Mutating a nanobody against a YCII-related domain-containing protein

The target, a YCII-related domain-containing protein: MTQYLMSVLNDADTRATEAEAAAIDVFNAKMRADGHWVFAGGLAAPGSATVVDARDGQPVFTDGPYLESKEHIVGFWIVEAAHLDEALRLAAAGSKACNRRVELRPFLGA

The starting nanobody: QVQLQESGGGLVQAGGSLRLSCAASGNISSDDSMGWYRQAPGKEREFVAAIITEDLIAYADSVKGRFTISRDNAKNTVYLQMNSLKPEDTAVYYCASGGGRYWGQGTQVTVSS

This is the structural model for those sequences.
Amino acid sequence: MTQYLMSVLNDADTRATEAEAAAIDVFNAKMRADGHWVFAGGLAAPGSATVVDARDGQPVFTDGPYLESKEHIVGFWIVEAAHLDEALRLAAAGSKACNRRVELRPFLGA
Amino acid sequence: QVQLQESGGGLVQAGGSLRLSCAASGNISSDDSMGWYRQAPGKEREFVAAIITEDLIAYADSVKGRFTISRDNAKNTVYLQMNSLKPEDTAVYYCASGGGRYWGQGTQVTVSS
Repeated sequence: MTQYLMSVLNDADTRATEAEAAAIDVFNAKMRADGHWVFAGGLAAPGSATVVDARDGQPVFTDGPYLESKEHIVGFWIVEAAHLDEALRLAAAGSKACNRRVELRPFLGA
Repeated sequence: QVQLQESGGGLVQAGGSLRLSCAASGNISSDDSMGWYRQAPGKEREFVAAIITEDLIAYADSVKGRFTISRDNAKNTVYLQMNSLKPEDTAVYYCASGGGRYWGQGTQVTVSS
């Protein structure tokens, strides 16, 4: 089984509707039932981010996201799948459930 | 473009049943998400049910066990079977496609005591 990150993309600060939340719940339940579930979560808006750089001793804290962009991640799933074709089917179902674009990326060392 | 037309609304006594239909036309795929929403007077529109994929169907908690959404791809039609109707179910019911990008005109459902 290979693990994949499914990153949920957003073009604006629009919160999930009631319909999207319900669809995500059903999708999550199916991922658990089918043995694909590892973890998932929603993310706060990019304005809640802090960049931390402590490579040179004293930490430096910079408010906001690493990259100023209109496109950002609003949530994610981590799933297990036997192969890429299966992971792509999961990502397609997740994209329909959350009504957003989803980026699928395999973990290293799978 | 997608056009959606609801039908099947009406007046029904509490405890009764009603079946709504939503005929879809235009550039639509059997893979498109389809759903039902409702709006009571003076309230915001609320989610009722959706077919996300053939294997994923979601319901609002207030209708679980009473309402059933289904799809006939040969007819490009989505149905809402409403059983054990309550006065609280009184609303205009709307069909939606594409996660809410396309909407029908709505059909009135009135549940009397």

The site is mostly helical, spanning parts of target Glu18 to Lys30 and Ala92 to Ala97, plus Asn99 in a loop. The nanobody meets it with all three CDR loops and some framework. Numbering is sequential along each chain. All structures and binding effects here are computed, not measured in a laboratory.

Problem: In the nanobody, S33T changes a CDR1 serine that grazes target Lys96, and G99N a CDR3 glycine whose backbone hydrogen-bonds to the target's own Asn99. Any predicted binding penalty?

Solution: None; it's a bonus, and this mutant becomes the current lead. Thr33 still grazes Lys96, while binder Asn99 both hydrogen-bonds to and rests against target Asn99. That may help, though neither mutation is tested alone.

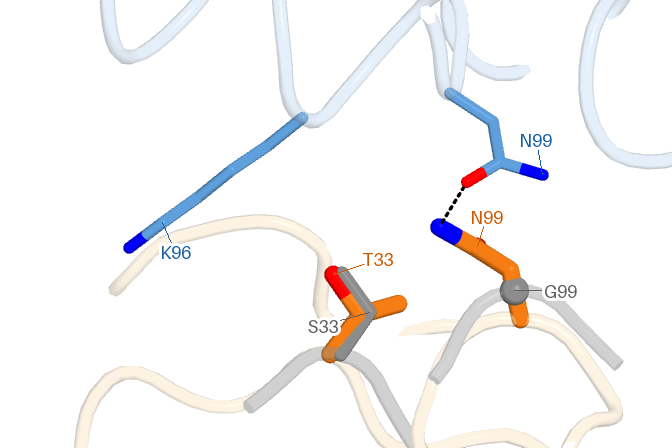
G99N and S33T near target Lys96 and Asn99, with old side chains gray, new ones orange and target residues blue. These views use one predicted model apiece and draw its polar contacts as dashes; only those that persist from model to model count as bonds in the text.

Problem: In CDR2, Asp55 touches target Lys30, and Leu56 touches Val26, Phe27 and Lys30. Would a D55I/L56Y mutant be expected to outbind the current lead?

Solution: Probably not; it falls far short. No reliable binding arrangement emerges, and either mutation could be responsible.

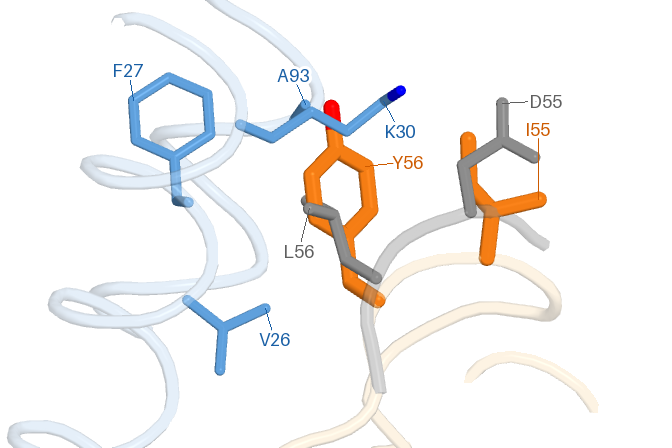
L56Y and D55I with target Val26, Phe27 and Lys30.

Problem: CDR2's Thr53 rests on target Ala93. Does T53Y leave predicted binding intact?

Solution: No, it impairs it severely. Tyrosine keeps Ala93 and adds target Lys96, so the contacts don't explain the loss.

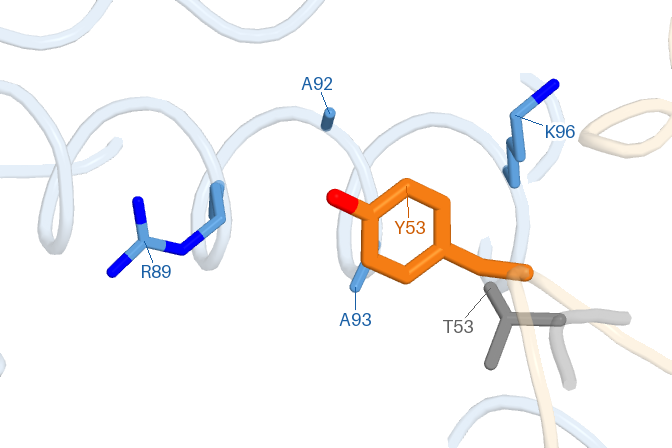
T53Y with target Ala93 and Lys96.

Problem: D55W replaces the CDR2 aspartate lying against target Lys30. Would the modelled grip loosen?

Solution: No, it tightens, and D55W joins the current lead. Tryptophan spans target Phe27, Lys30 and Ala93, probably burying more nonpolar surface with its broad ring. Binder Leu56 and Ala58 also gain contacts, though Asp31 loses its backbone hydrogen bond to target Lys96.

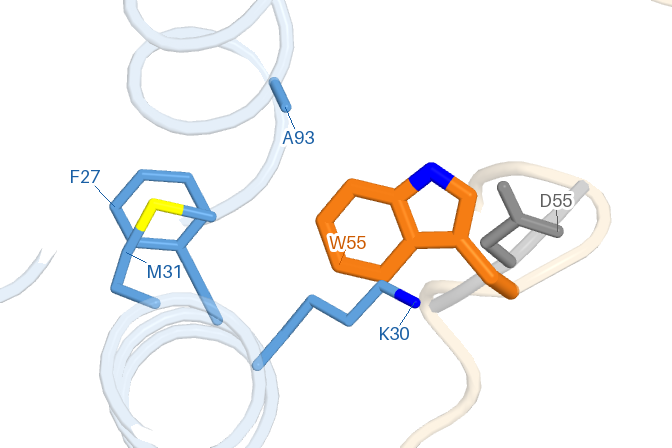
D55W with target Phe27, Lys30 and Ala93.

Problem: CDR2's Ala58 sits against target Ala22 and Ala23, and binder Asn99 hydrogen-bonds to target Asn99. Any computed penalty from A58L with N99R?

Solution: Yes, a heavy one, and the nanobody's placement becomes uncertain. Leucine may crowd the helix, but arginine could also be at fault.

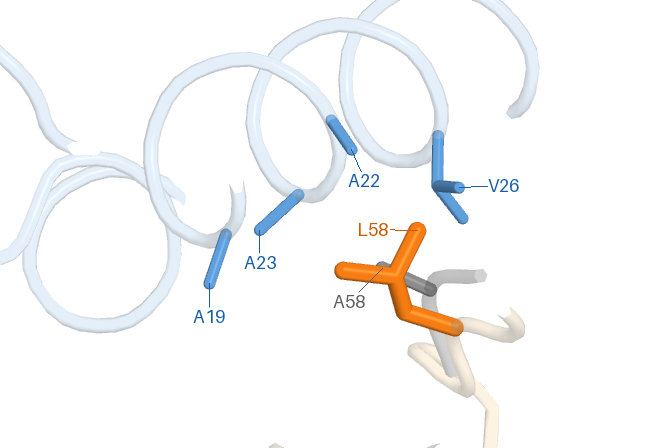
A58L with target Ala22 and Ala23.

Problem: In CDR2, Leu56 now touches target Ala23, Val26, Ala93 and Ala97, while Ile57 skims Val26. Assuming L56N/I57Q were built, would it beat the current lead?

Solution: Probably not; predicted binding is far worse, with no dependable fit. Polar asparagine plausibly suits this nonpolar patch poorly, though I57Q may contribute.

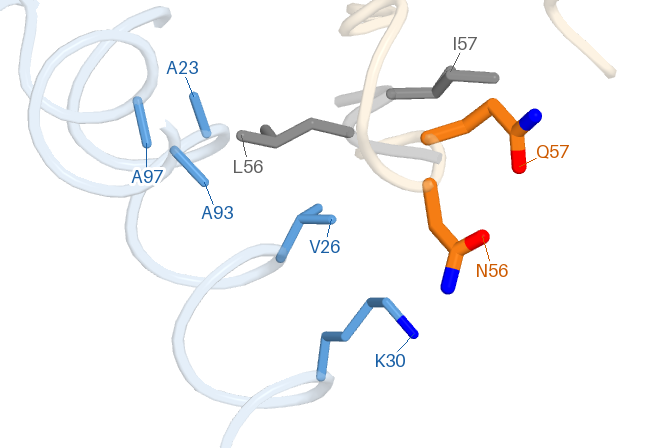
L56N and I57Q with target Ala23, Val26, Ala93 and Ala97.

Problem: Binder Ile57 only brushes target Val26. Does I57F leave modelled binding intact?

Solution: No, it weakens it. Phenylalanine also just brushes Val26, but among other shifts, binder Trp55 loses target Phe27 and Leu56 loses Ala97, suggesting an indirect effect.

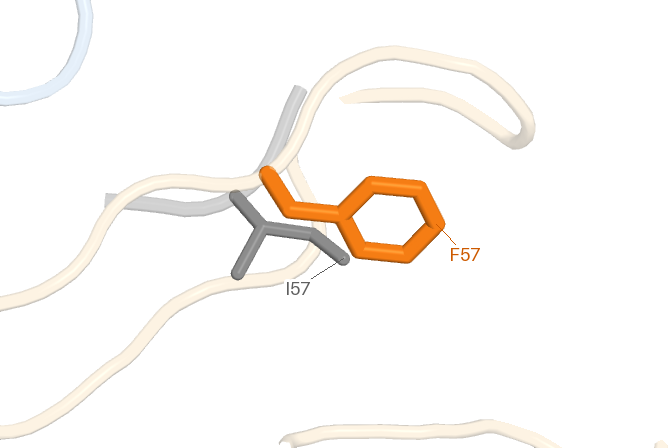
The I57F mutation in close-up.

Problem: Binder Trp55 covers target Phe27, Lys30 and Ala93. If W55Q were made, would it lose grip?

Solution: Yes, the predicted grip loosens greatly. Glutamine scarcely reaches Lys30 and leaves the other two, supporting the idea that the ring's coverage matters.

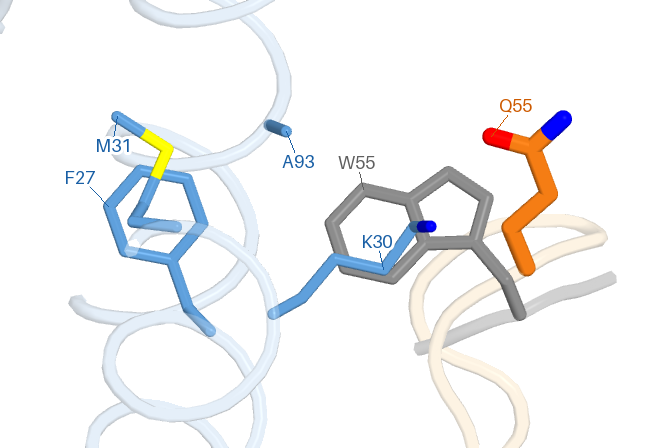
W55Q with target Phe27, Lys30 and Ala93.

Problem: W55S removes that same ring from target Phe27, Lys30 and Ala93, and I57T changes the isoleucine skimming Val26. Any predicted penalty?

Solution: Yes, a large one. Serine merely grazes Lys30, and threonine Val26. The resemblance to W55Q points toward the lost ring, though this pair doesn't isolate it.

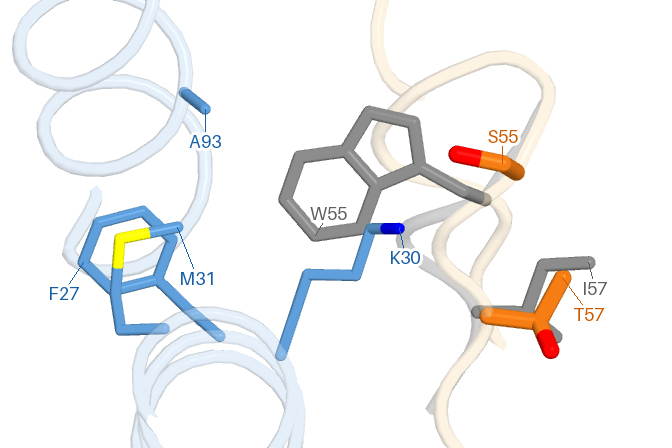
W55S and I57T with target Phe27, Lys30 and Ala93.

Problem: Binder Ala58 lies against target Ala22 and Ala23. Would an A58W mutant be expected to outbind the current lead?

Solution: Probably not; it falls far behind and cannot be placed with confidence. The helix likely passes too close to admit so large a side chain.

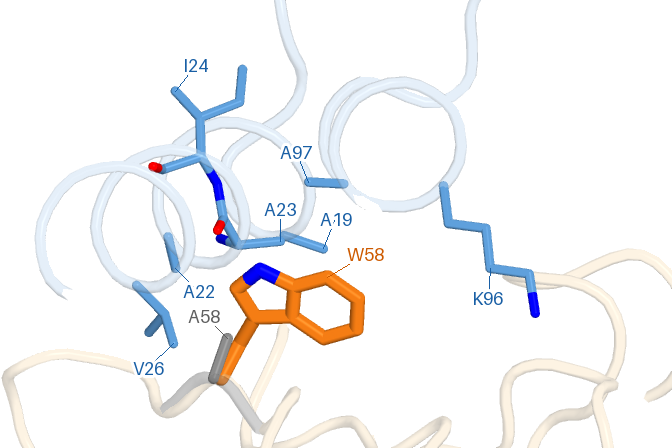
A58W overlaid on the current lead's pose, with target Ala22, Ala23 and Val26.

Problem: In CDR2, Ile52 touches target Lys96, and Trp55 touches Phe27, Lys30 and Ala93. Does I52R with W55Y leave computed binding intact?

Solution: No, it impairs it badly, leaving no trustworthy pose. Arginine may be repelled by the positive Lys96, or tyrosine may cover too little; the effects can't be separated.

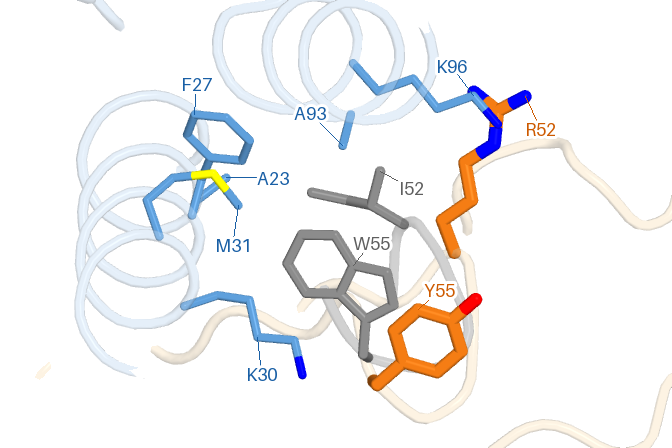
I52R and W55Y overlaid on the current lead's pose, with target Phe27, Lys30, Ala93 and Lys96.

Problem: Binder Ile57 skims target Val26, and binder Asn99 hydrogen-bonds to target Asn99. Would I57T with N99G lose grip?

Solution: Yes, the modelled grip loosens. Thr57 still skims Val26, while Gly99 makes no hydrogen bond to target Asn99. That loss is a plausible cause, although CDR2 contacts shift too.

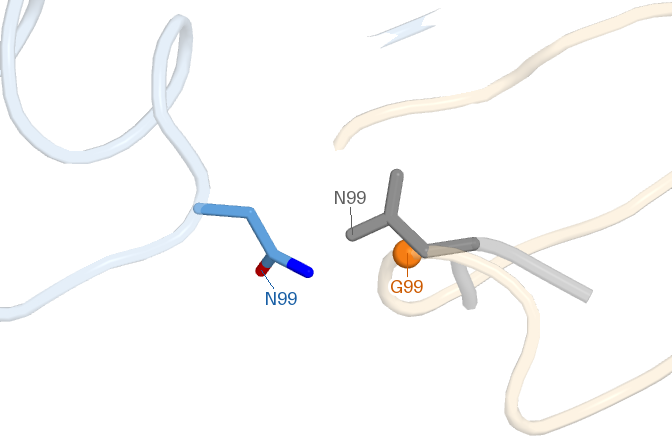
N99G with target Asn99.

Problem: CDR2's Tyr59 makes only glancing contact with target Ala22. Any predicted penalty from Y59L?

Solution: Yes, a steep one, with no convincing placement on the target. So faint a contact doesn't explain it; the tyrosine may support the nanobody's own structure.

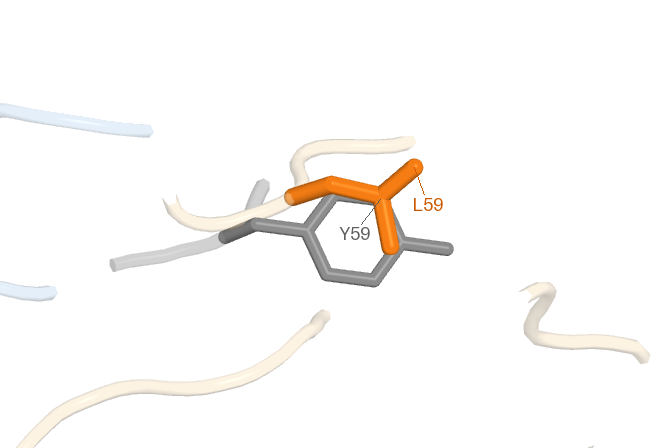
The Y59L mutation in close-up.

Problem: Binder Thr53 now grazes target Lys96, and binder Asn99 hydrogen-bonds to target Asn99. Assuming T53Y/N99F were built, would it beat the current lead?

Solution: Most likely, yes; predicted binding improves, and both mutations are kept. Tyr53 lies against target Ala93 and Lys96, while Phe99 trades the hydrogen bond for contact with target Ala19, Glu20, Ala23, Ala97 and Asn99. Small alanines plausibly leave room for a flat ring. Elsewhere, binder Trp55 slips off target Phe27. T53Y alone hurt an earlier lead, so either Phe99 outweighs it or the changed surroundings now suit it.

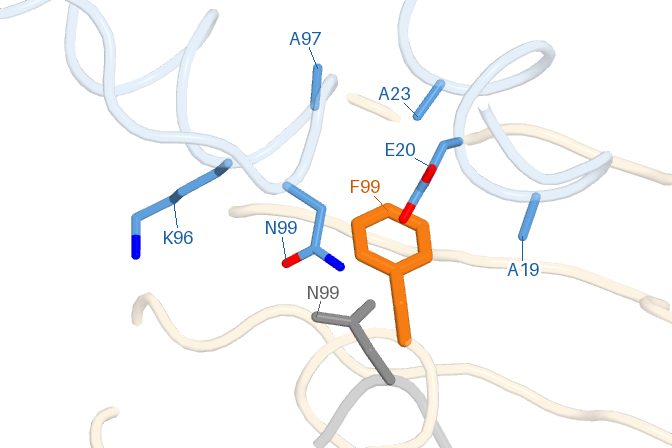
N99F with target Ala19, Glu20, Ala23, Ala97 and Asn99.

Problem: Ile57 of the current lead still brushes target Val26. Does I57T alone leave predicted binding intact?

Solution: Yes, essentially untouched, and the lead keeps isoleucine. Threonine makes the same light contact, and the contacts lost elsewhere appear to cost little.

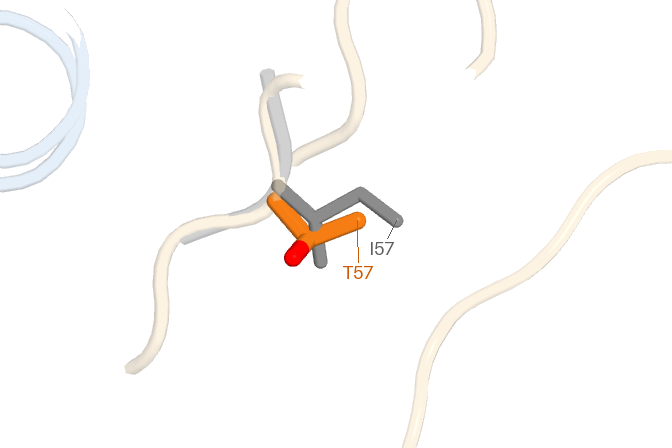
The I57T mutation in close-up.

Problem: I57L swaps that isoleucine, at the edge of target Val26, for its isomer. Would the mutant lose grip?

Solution: Yes, the computed grip loosens sharply. Leucine hardly touches Val26 either, but binder Leu56 loses target Ala23 and Phe99 loses Ala97. Isoleucine and threonine both branch right beside the backbone, which may hold CDR2 in shape as leucine and phenylalanine cannot.

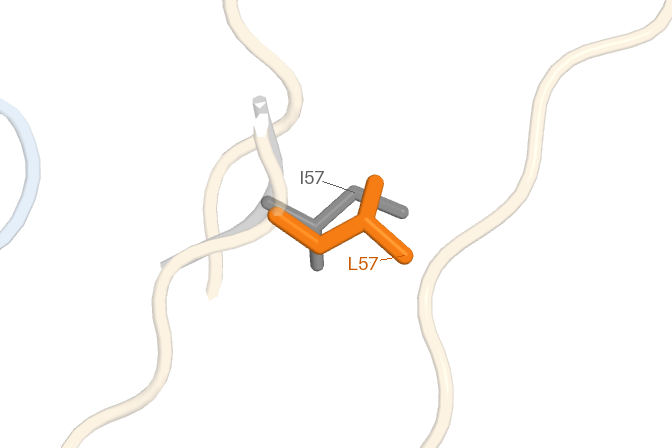
The I57L mutation in close-up.

Problem: Binder Ala58 touches target Ala22, and Phe99 covers target Ala19, Glu20, Ala23, Ala97 and Asn99. Any predicted penalty from A58P with F99Y?

Solution: None, and no bonus either, so the current lead stands. Compact proline touches Ala22 and Ala23. Tyrosine gives up packing against Ala23 and Ala97 but hydrogen-bonds to the backbone of target Lys96 and Ala97, perhaps an even trade.

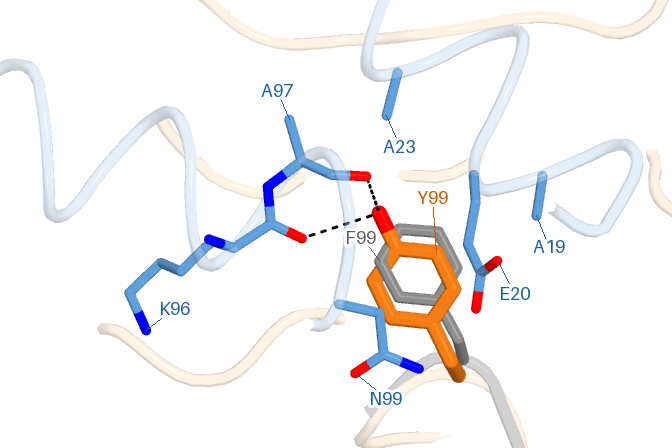
F99Y with target Ala19, Glu20, Lys96, Ala97 and Asn99.

The best design carries S33T, T53Y, D55W and G99F, and is predicted to bind far better than the start, with a confidently modelled interface: QVQLQESGGGLVQAGGSLRLSCAASGNISSDDTMGWYRQAPGKEREFVAAIIYEWLIAYADSVKGRFTISRDNAKNTVYLQMNSLKPEDTAVYYCASGFGRYWGQGTQVTVSS

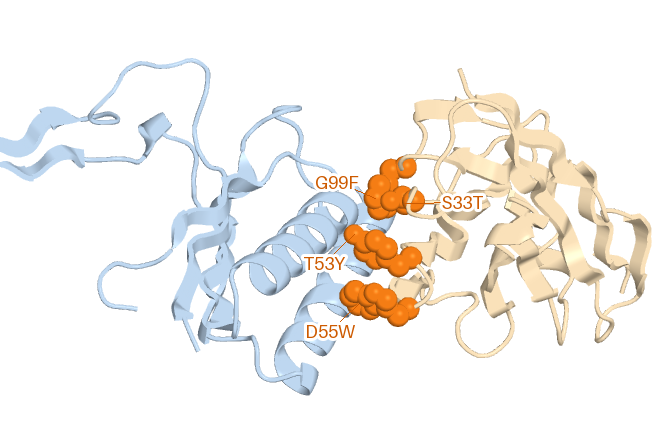
The final complex, with the target pale blue, the binder pale orange and side chains that differ from the start as orange spheres.

What does this target want from a binder? The predictions favor nonpolar and aromatic side chains against its alanine-rich helices. The main positions appear to be binder 55, with tryptophan over target Lys30 and Ala93; 56, with leucine on Ala23, Val26 and Phe27; and 99, with phenylalanine or perhaps tyrosine near Ala19 and Glu20. Binder Ile52 and Tyr53 flank target Lys96, though Tyr53 shows no benefit of its own, and framework Tyr37 and Phe47 cover the area around target Ala19.

The predictions also favor a small residue at binder 58, isoleucine or threonine at 57, and tyrosine at 59, although the last two positions hardly meet the target. They argue against bulk at 58 and smaller polar residues at 55 and, on the weaker evidence of paired mutations, against arginine at 52 or 99 and replacing Leu56.